# Editing a nanobody against a *Paenibacillus* phosphopantetheine-binding protein

Target: MVTDPRLPSLRQAVAELLGRSDLSQTLDENESLQSLGLDSVKLINLVIMIEKQYAVMFDDSELLNENFDTLNKIMAKIDEKAGARA

Starting nanobody, numbered sequentially: QVQLVESGGGLVQAGGSLRLSCAASGRTSSTKYMGWFRQAPGKERESVAAIRLSSGLAHYADSVKGRFTISRDNSKNTVYLQMNSLKPEDTAVYYCAAWLPSEYDPTRVLYYWGQGTQVTVSS

Co-folded model of the target and the binder:
């Protein structure tokens, strides 16, 4: 997904959670968010934003850093939930 | 709206323990998460811990993992933060927060905040 229309909004959310306003334009979609400081509690804040914005619901068992560690993984998880309804 | 009242802050020596409480009132039925933030002088406010009220699933900042425990008592609409092995760097004002998703800006998390309770850890 080279130019996914969801990327600007996801970059902004991550930039705010990390306190890094530069990331709203520059965050690479394969960059490890854990390496940038996205700990478990910040991950939960991010997941809450995603569930609301995209009308999806993640199970507690899915709330692991490995599932959301890059923007590409986040987009794949969103697609997985949207596709399951289809 | 949700109203939050913190208690349990104070002065403690390094290595000691404190237990913070946050009682929620008002329209609490829509709240999915409650948690704790802290702010030290000259620093940005940071997330410390969060708990999902329905399941009790807890999440922590790396800096407190293994030392702090968040828990809830849904019958009292109250969450607790048990803080063990306290260090001088844990000194901050601790704020309780209740999370509600934004209806108008889904990239933002809306929090209701308490007034804060001071925790001071002396060396």
């Amino acid at each position: 997904m080279v130019t996914d229309p969801r990327l600007p909004s996801l970059r902004q959310a991550v930039a705010e959670l990390l306190g890094r306003s530069d990331l709203s334009q520059t965050l690479d979609e394969n960059e490890s968010l854990q390496s940038l400081g996205l700990d478990s509690v910040k991950l939960i804040n991010l997941v809450i934003m995603i569930e609301k914005q995209y009308a999806v619901m993640f199970d507690d068992s899915e709330l692991l850093n490995e599932n959301f560690d890059t923007l590409n993984k986040i987009m794949a998880k969103i697609d997985e939930k949207a596709g399951a309804r289809a | 709206q949700v109203q939050l009242v913190e208690s349990g802050g104070g002065l403690v020596q390094a290595g000691g323990s404190l237990r913070l409480s946050c009682a929620a009132s008002g329209r609490t039925s829509s709240t999915k998460y409650m948690g704790w933030f802290r702010q030290a002088p000259g620093k940005e406010r940071e997330s410390v811990a969060a708990i999902r009220l329905s399941s009790g699933l807890a999440h922590y900042a790396d800096s407190v993992k293994g030392r702090f425990t968040i828990s809830r008592d849904n019958s009292k609409n109250t969450v607790y933060l048990q803080m063990n092995s306290l260090k001088p760097e844990d000194t901050a004002v601790y704020y309780c927060a209740a999370w509600l998703p934004s209806e108008y800006d889904p990239t933002r998390v809306l929090y209701y905040w308490g007034q804060g309770t001071q925790v001071t850890v002396s060396s």

All structures and binding outcomes here are computational estimates, and none has been measured.

## The three CDR loops

Design 1 makes S55T in CDR2 of the starting nanobody, which has no reliably modelled binding orientation and thus no assignable contacts. The edit seems to diminish predicted affinity. Threonine adds a methyl group, but the complex remains too uncertain to explain the decline.

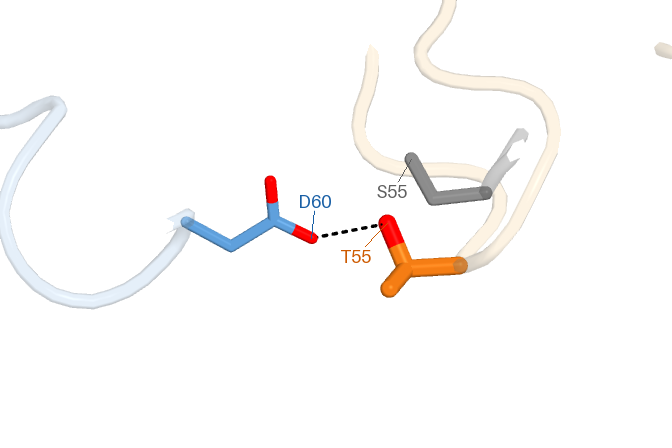
S55T near target D60, with the old side chain gray, the new one orange and target residues blue. Dashes in these pictures mark polar contacts in a single prediction; a bond that most other predictions lack is treated as absent in the text.

Design 2 combines L57Y+E103D, in CDR2 and CDR3. Benchmarked against the parent sequence, it ranks about equally for predicted binding. An added aromatic ring and a shorter acid leave the orientation unresolved.

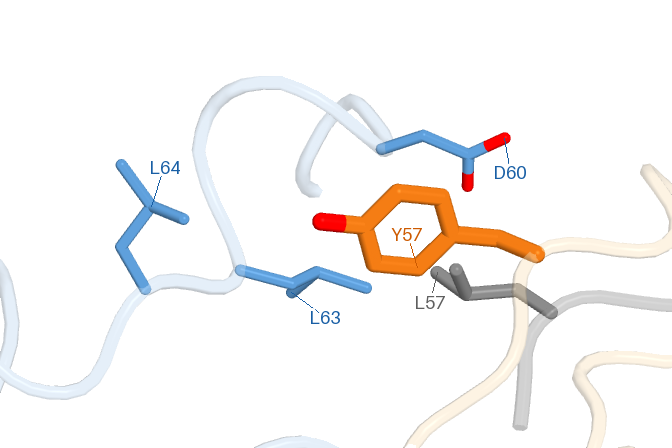
L57Y with target D60, L63 and L64.

Design 3 introduces K32T+Y33E in CDR1 together with L57F in CDR2. Per the model, the set probably impairs recognition of the target. CDR1 becomes more negative and loses a ring, but no dependable contacts emerge to identify a cause.

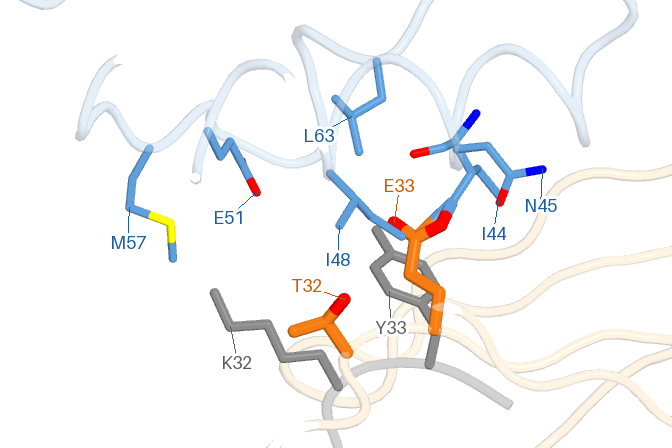
K32T+Y33E with target I44, N45, I48 and E51.

Design 4 pairs S55W in CDR2 with S102R+V109A in CDR3. The combination appears to lower predicted affinity. Placement stays uncertain, and the effects of the added bulk, added charge and shortened side chain cannot be separated.

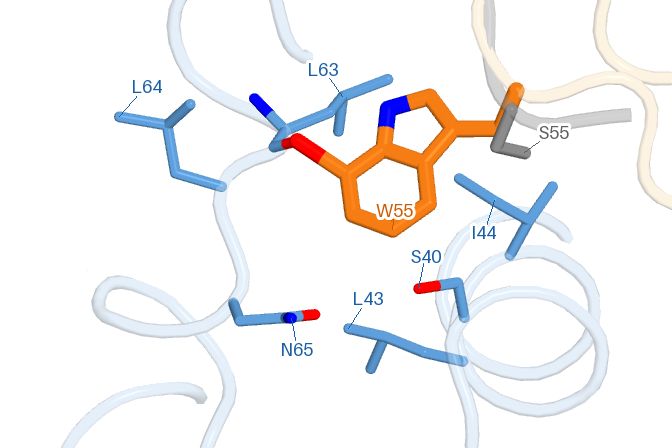
S55W with target S40, I44 and L63, the old binder superimposed on the new pose.

Design 5 makes the single CDR2 edit H59Y. It ranks below the parent sequence for predicted binding. The larger, hydroxyl-bearing ring yields no trustworthy interface to interpret.

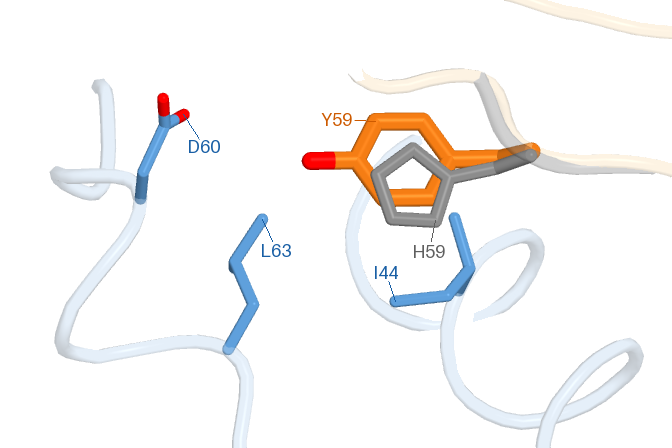
H59Y with target I44, D60 and L63, the old binder superimposed on the new pose.

Design 6 joins Y33M in CDR1 to the CDR3 charge reversal E103K. The model suggests that the pair probably weakens recognition. The orientation is still undetermined, and the starting nanobody remains the parent sequence.

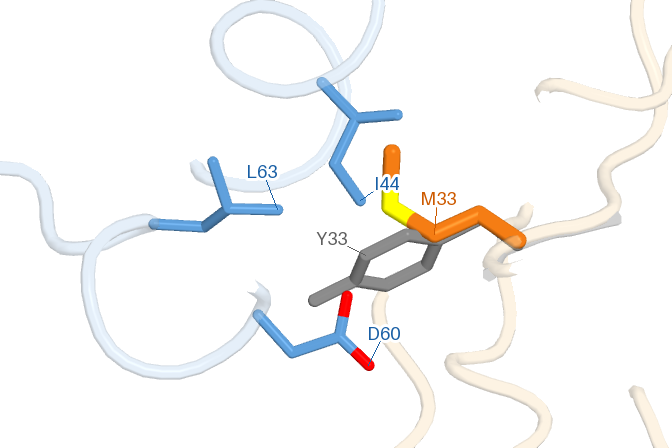
Y33M with target I44, D60 and L63, the old binder superimposed on the new pose.

Design 7 makes H59F in CDR2, where the histidine has no assignable partners. The edit seems to enhance predicted affinity and is carried forward. The nanobody now adopts a defined orientation, with F59 resting against target S40, I44 and L63. A fully nonpolar ring plausibly suits this largely hydrophobic patch better than histidine's nitrogens or tyrosine's hydroxyl, which are costly to bury without good partners.

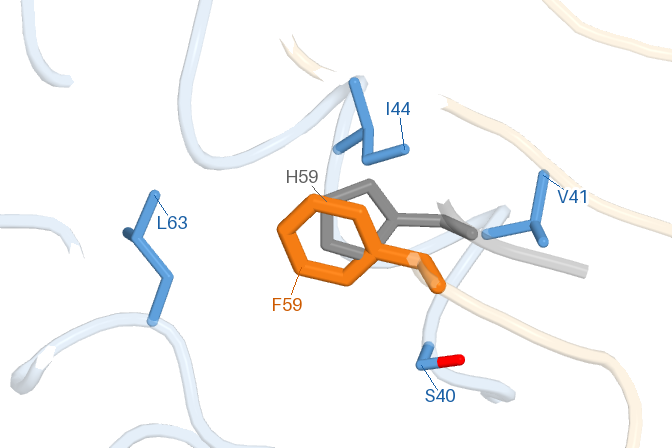
H59F with target S40, V41, I44 and L63.

## CDR3 beside target I48 and K52

Design 8 makes V109A, shortening a valine that lies against target N45 and I48. Compared with the parent sequence, it ranks about the same for predicted binding and is not retained. Alanine only grazes target I48 and K52, and binder Y111 loses its hydrogen bond to target N45. These contacts apparently contribute little.

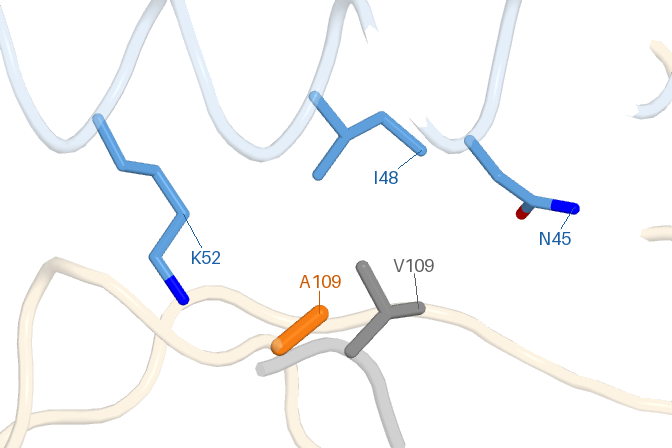
V109A with target N45, I48 and K52.

Design 9 introduces L100Y+S102W, replacing residues that lightly brush target I48 and K52, respectively. According to the model, the pair probably enhances recognition, and both edits are kept. Neither new ring contacts the target consistently. Instead, the binder framework gains hydrogen bonds: S47 to target N45, the Y60 backbone to the target V41 backbone, and a backbone-mediated one between D62 and target D39. Binder W99 loses its hydrogen bond to target N45, and V109 its packing on target I48. The benefit may be indirect, with a reshaped CDR3 letting the framework settle against the target.

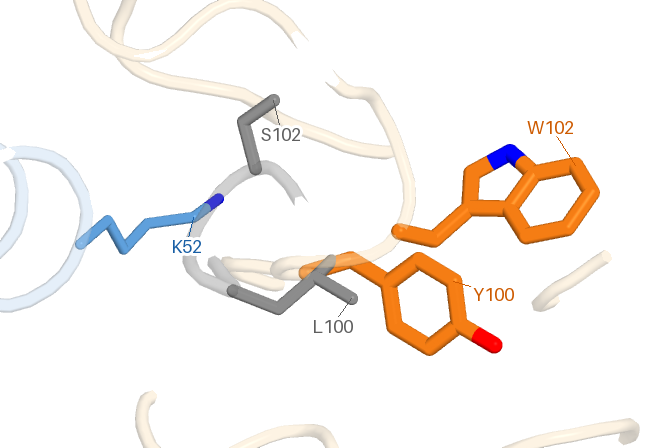
L100Y+S102W with target K52, the old binder superimposed on the new pose.

## CDR2 and CDR3 along the target's helical face

Design 10 makes A50I in CDR2, where alanine scarcely reaches target V41 and I44. The edit appears to raise predicted affinity and joins the parent sequence. I50 packs against both residues, while binder F59 gives up contact with target V41. The branched hydrocarbon likely fills space that alanine leaves open.

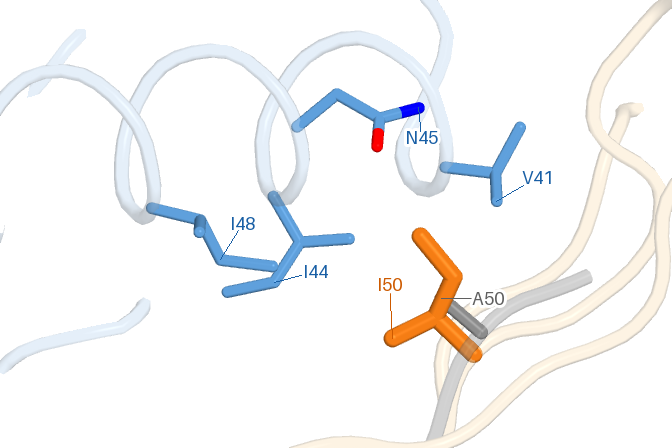
A50I with target V41, I44, N45 and I48.

Design 11 combines F59M+T107N+L110I. Beforehand, F59 covers target S40, I44 and L63, T107 grazes target K52, and L110 rests on target M49 and K52. Against the parent sequence, this design ranks far lower for predicted binding. The complex loses its defined orientation. Replacing the rigid ring with flexible methionine is a plausible cause, although the CDR3 edits may contribute.

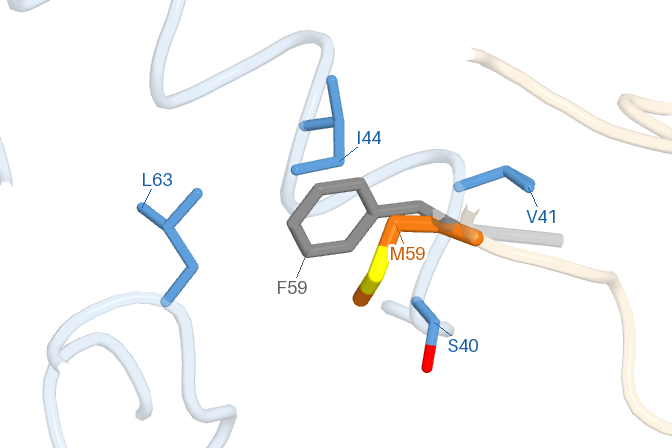
F59M with target S40, V41, I44 and L63.

Design 12 revisits V109A, with the valine now only skimming target K52. Per the model, it probably leaves recognition intact. Alanine makes no persistent contact, consistent with a dispensable side chain, and the parent sequence is unchanged.

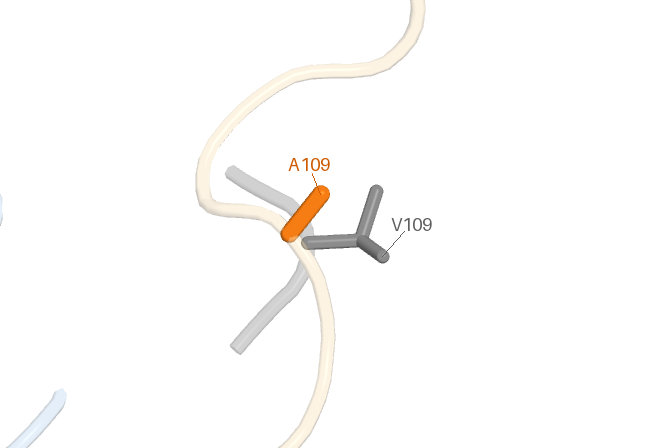
V109A, with no target residue near enough to draw.

Design 13 makes L110D, replacing the leucine against target M49 and K52. Predicted affinity seems essentially unaffected, and the edit is not adopted. Aspartate still lies against target K52 and forms a salt bridge with it, but no longer packs on target M49. The ion pair may merely offset the lost packing and the cost of stripping water from the charges.

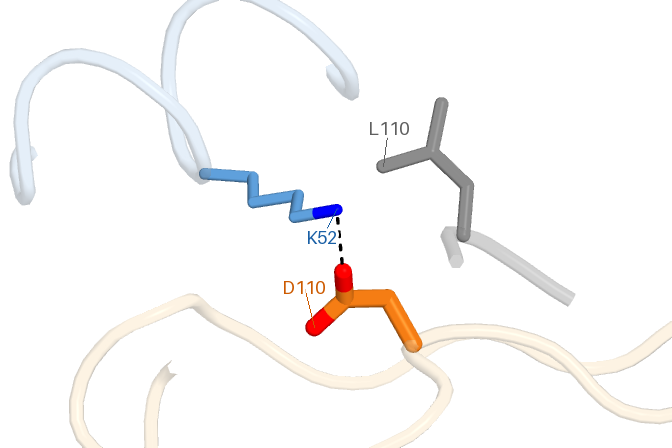
L110D with target K52, the old binder superimposed on the new pose.

Design 14 introduces S55K+V109A+Y111W. In the parent sequence, S55 hydrogen-bonds to target D60, V109 grazes target K52, and Y111 hydrogen-bonds to target N45. The design ranks higher for predicted binding, and all three edits are carried forward. K55 lies against target D60, the A109 backbone hydrogen-bonds to target K52, and W111 packs on target I48. A broad indole on a hydrophobic side chain and a positive charge near an acid could each help. V109A alone is about neutral, which points to the other edits or their combination.

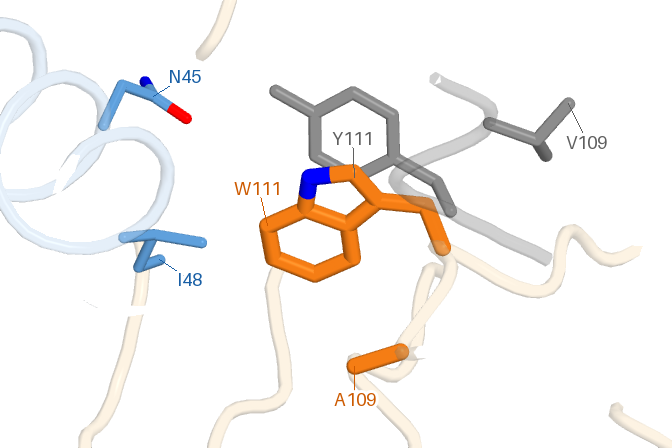
V109A+Y111W with target N45 and I48.

## Around target D60 and L63

Design 15 makes L57M in CDR2, where leucine rests on target D60. The model indicates that recognition is probably preserved. Methionine keeps that contact and reaches target L63, but binder F59 loses its own packing there. One contact apparently substitutes for another, and leucine stays.

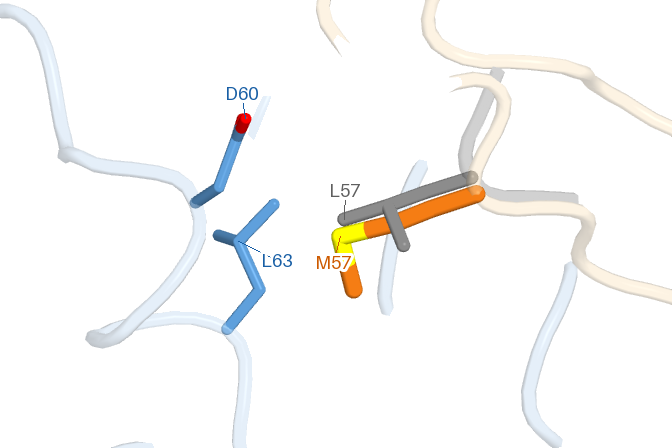
L57M with target D60 and L63.

Design 16 makes R52V in CDR2. The arginine forms salt bridges with target E51 and D60, hydrogen-bonds to the target F58 backbone and packs on target L63. The edit seems to leave predicted affinity intact and is not kept. Valine only brushes target D60 and L63, and binder L57 and F59 lose their respective packing on those residues. However, binder K32 takes over the bond to the target F58 backbone, and binder Y33 settles against target E51. This compensation may explain why so connected a residue is replaceable.

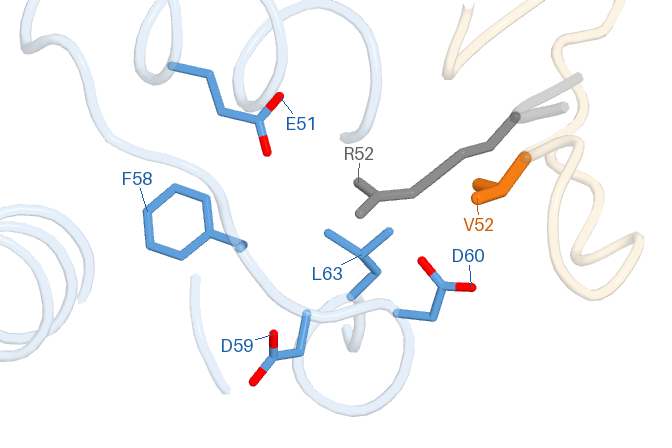
R52V with target E51, F58, D60 and L63.

Design 17 combines F59H+W99L+T107S. Beforehand, F59 sits on target S40, I44 and L63, W99 in CDR3 packs on target I48 and K52, and T107 grazes target K52 and A55. Benchmarked against the parent sequence, it ranks far lower for predicted binding. H59 packs on target S40 and I44 and hydrogen-bonds to the serine, but misses target L63. L99 retains only target I48, and S107 makes no lasting contact. Backbone hydrogen bonds from binder Y60 to target S40 and binder A109 to target K52 also disappear. Reduced nonpolar coverage at both 59 and 99 could contribute.

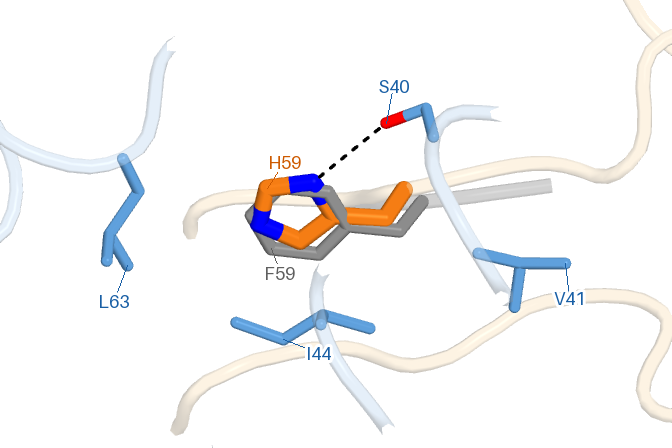
F59H with target S40, V41, I44 and L63.

Design 18 pairs F59H with P106E, replacing the same phenylalanine and a CDR3 proline that skims target K52. Per the model, the pair probably impairs recognition severely. H59 again hydrogen-bonds to target S40 without reaching target L63, binder Y60 again loses its backbone bond to target S40, and E106 finds no steady partner. Removing proline may loosen CDR3, but the recurring pattern suggests that histidine's hydrogen bond cannot replace phenylalanine's packing.

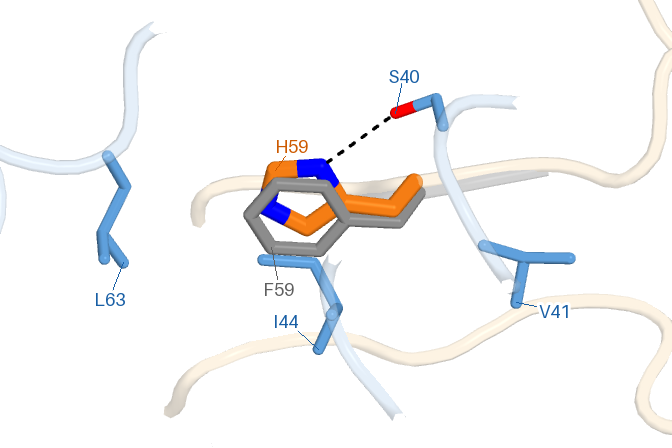
F59H with target S40, V41, I44 and L63.

## What the predictions favor at this interface

The best sequence is design 14, carrying A50I+S55K+H59F+L100Y+S102W+V109A+Y111W. Its modelled interface is confident, and its predicted binding ranks far above the starting nanobody's.

Final sequence: QVQLVESGGGLVQAGGSLRLSCAASGRTSSTKYMGWFRQAPGKERESVAIIRLSKGLAFYADSVKGRFTISRDNSKNTVYLQMNSLKPEDTAVYYCAAWYPWEYDPTRALWYWGQGTQVTVSS

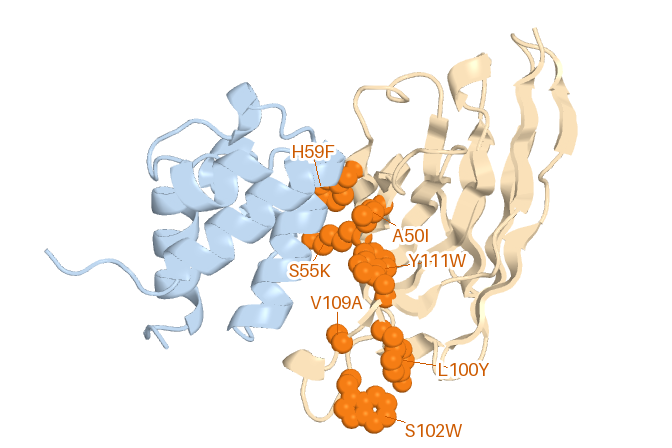
The final complex, with the target pale blue, the binder pale orange and side chains that differ from the start as orange spheres.

The predictions chiefly favor nonpolar coverage of target V41, I44, I48 and L63. The clearest support, from single edits, is for phenylalanine at binder 59 and a branched aliphatic side chain at 50. Binder Y33, W99 and W111 cover target I48, though their individual contributions are not isolated. Aromatic residues at 100 and 102 are favored as a pair, apparently indirectly.

Polar contacts surround this core. Binder K32, Y33 and R52 engage target E51, R52, S54 and K55 meet target D60, and framework S47, Y60 and D62 hydrogen-bond to the target between D39 and N45. Positive or hydrogen-bonding groups suit the acidic E51 and D60, although R52 can give way to valine. Binder positions 57, 109 and 110 also tolerate change.

The predictions argue most against replacing F59 with a polar ring or, less certainly, a flexible chain. They also caution against judging an edit by a new hydrogen bond or salt bridge, which here can accompany unchanged or much weaker predicted binding when hydrophobic packing is lost.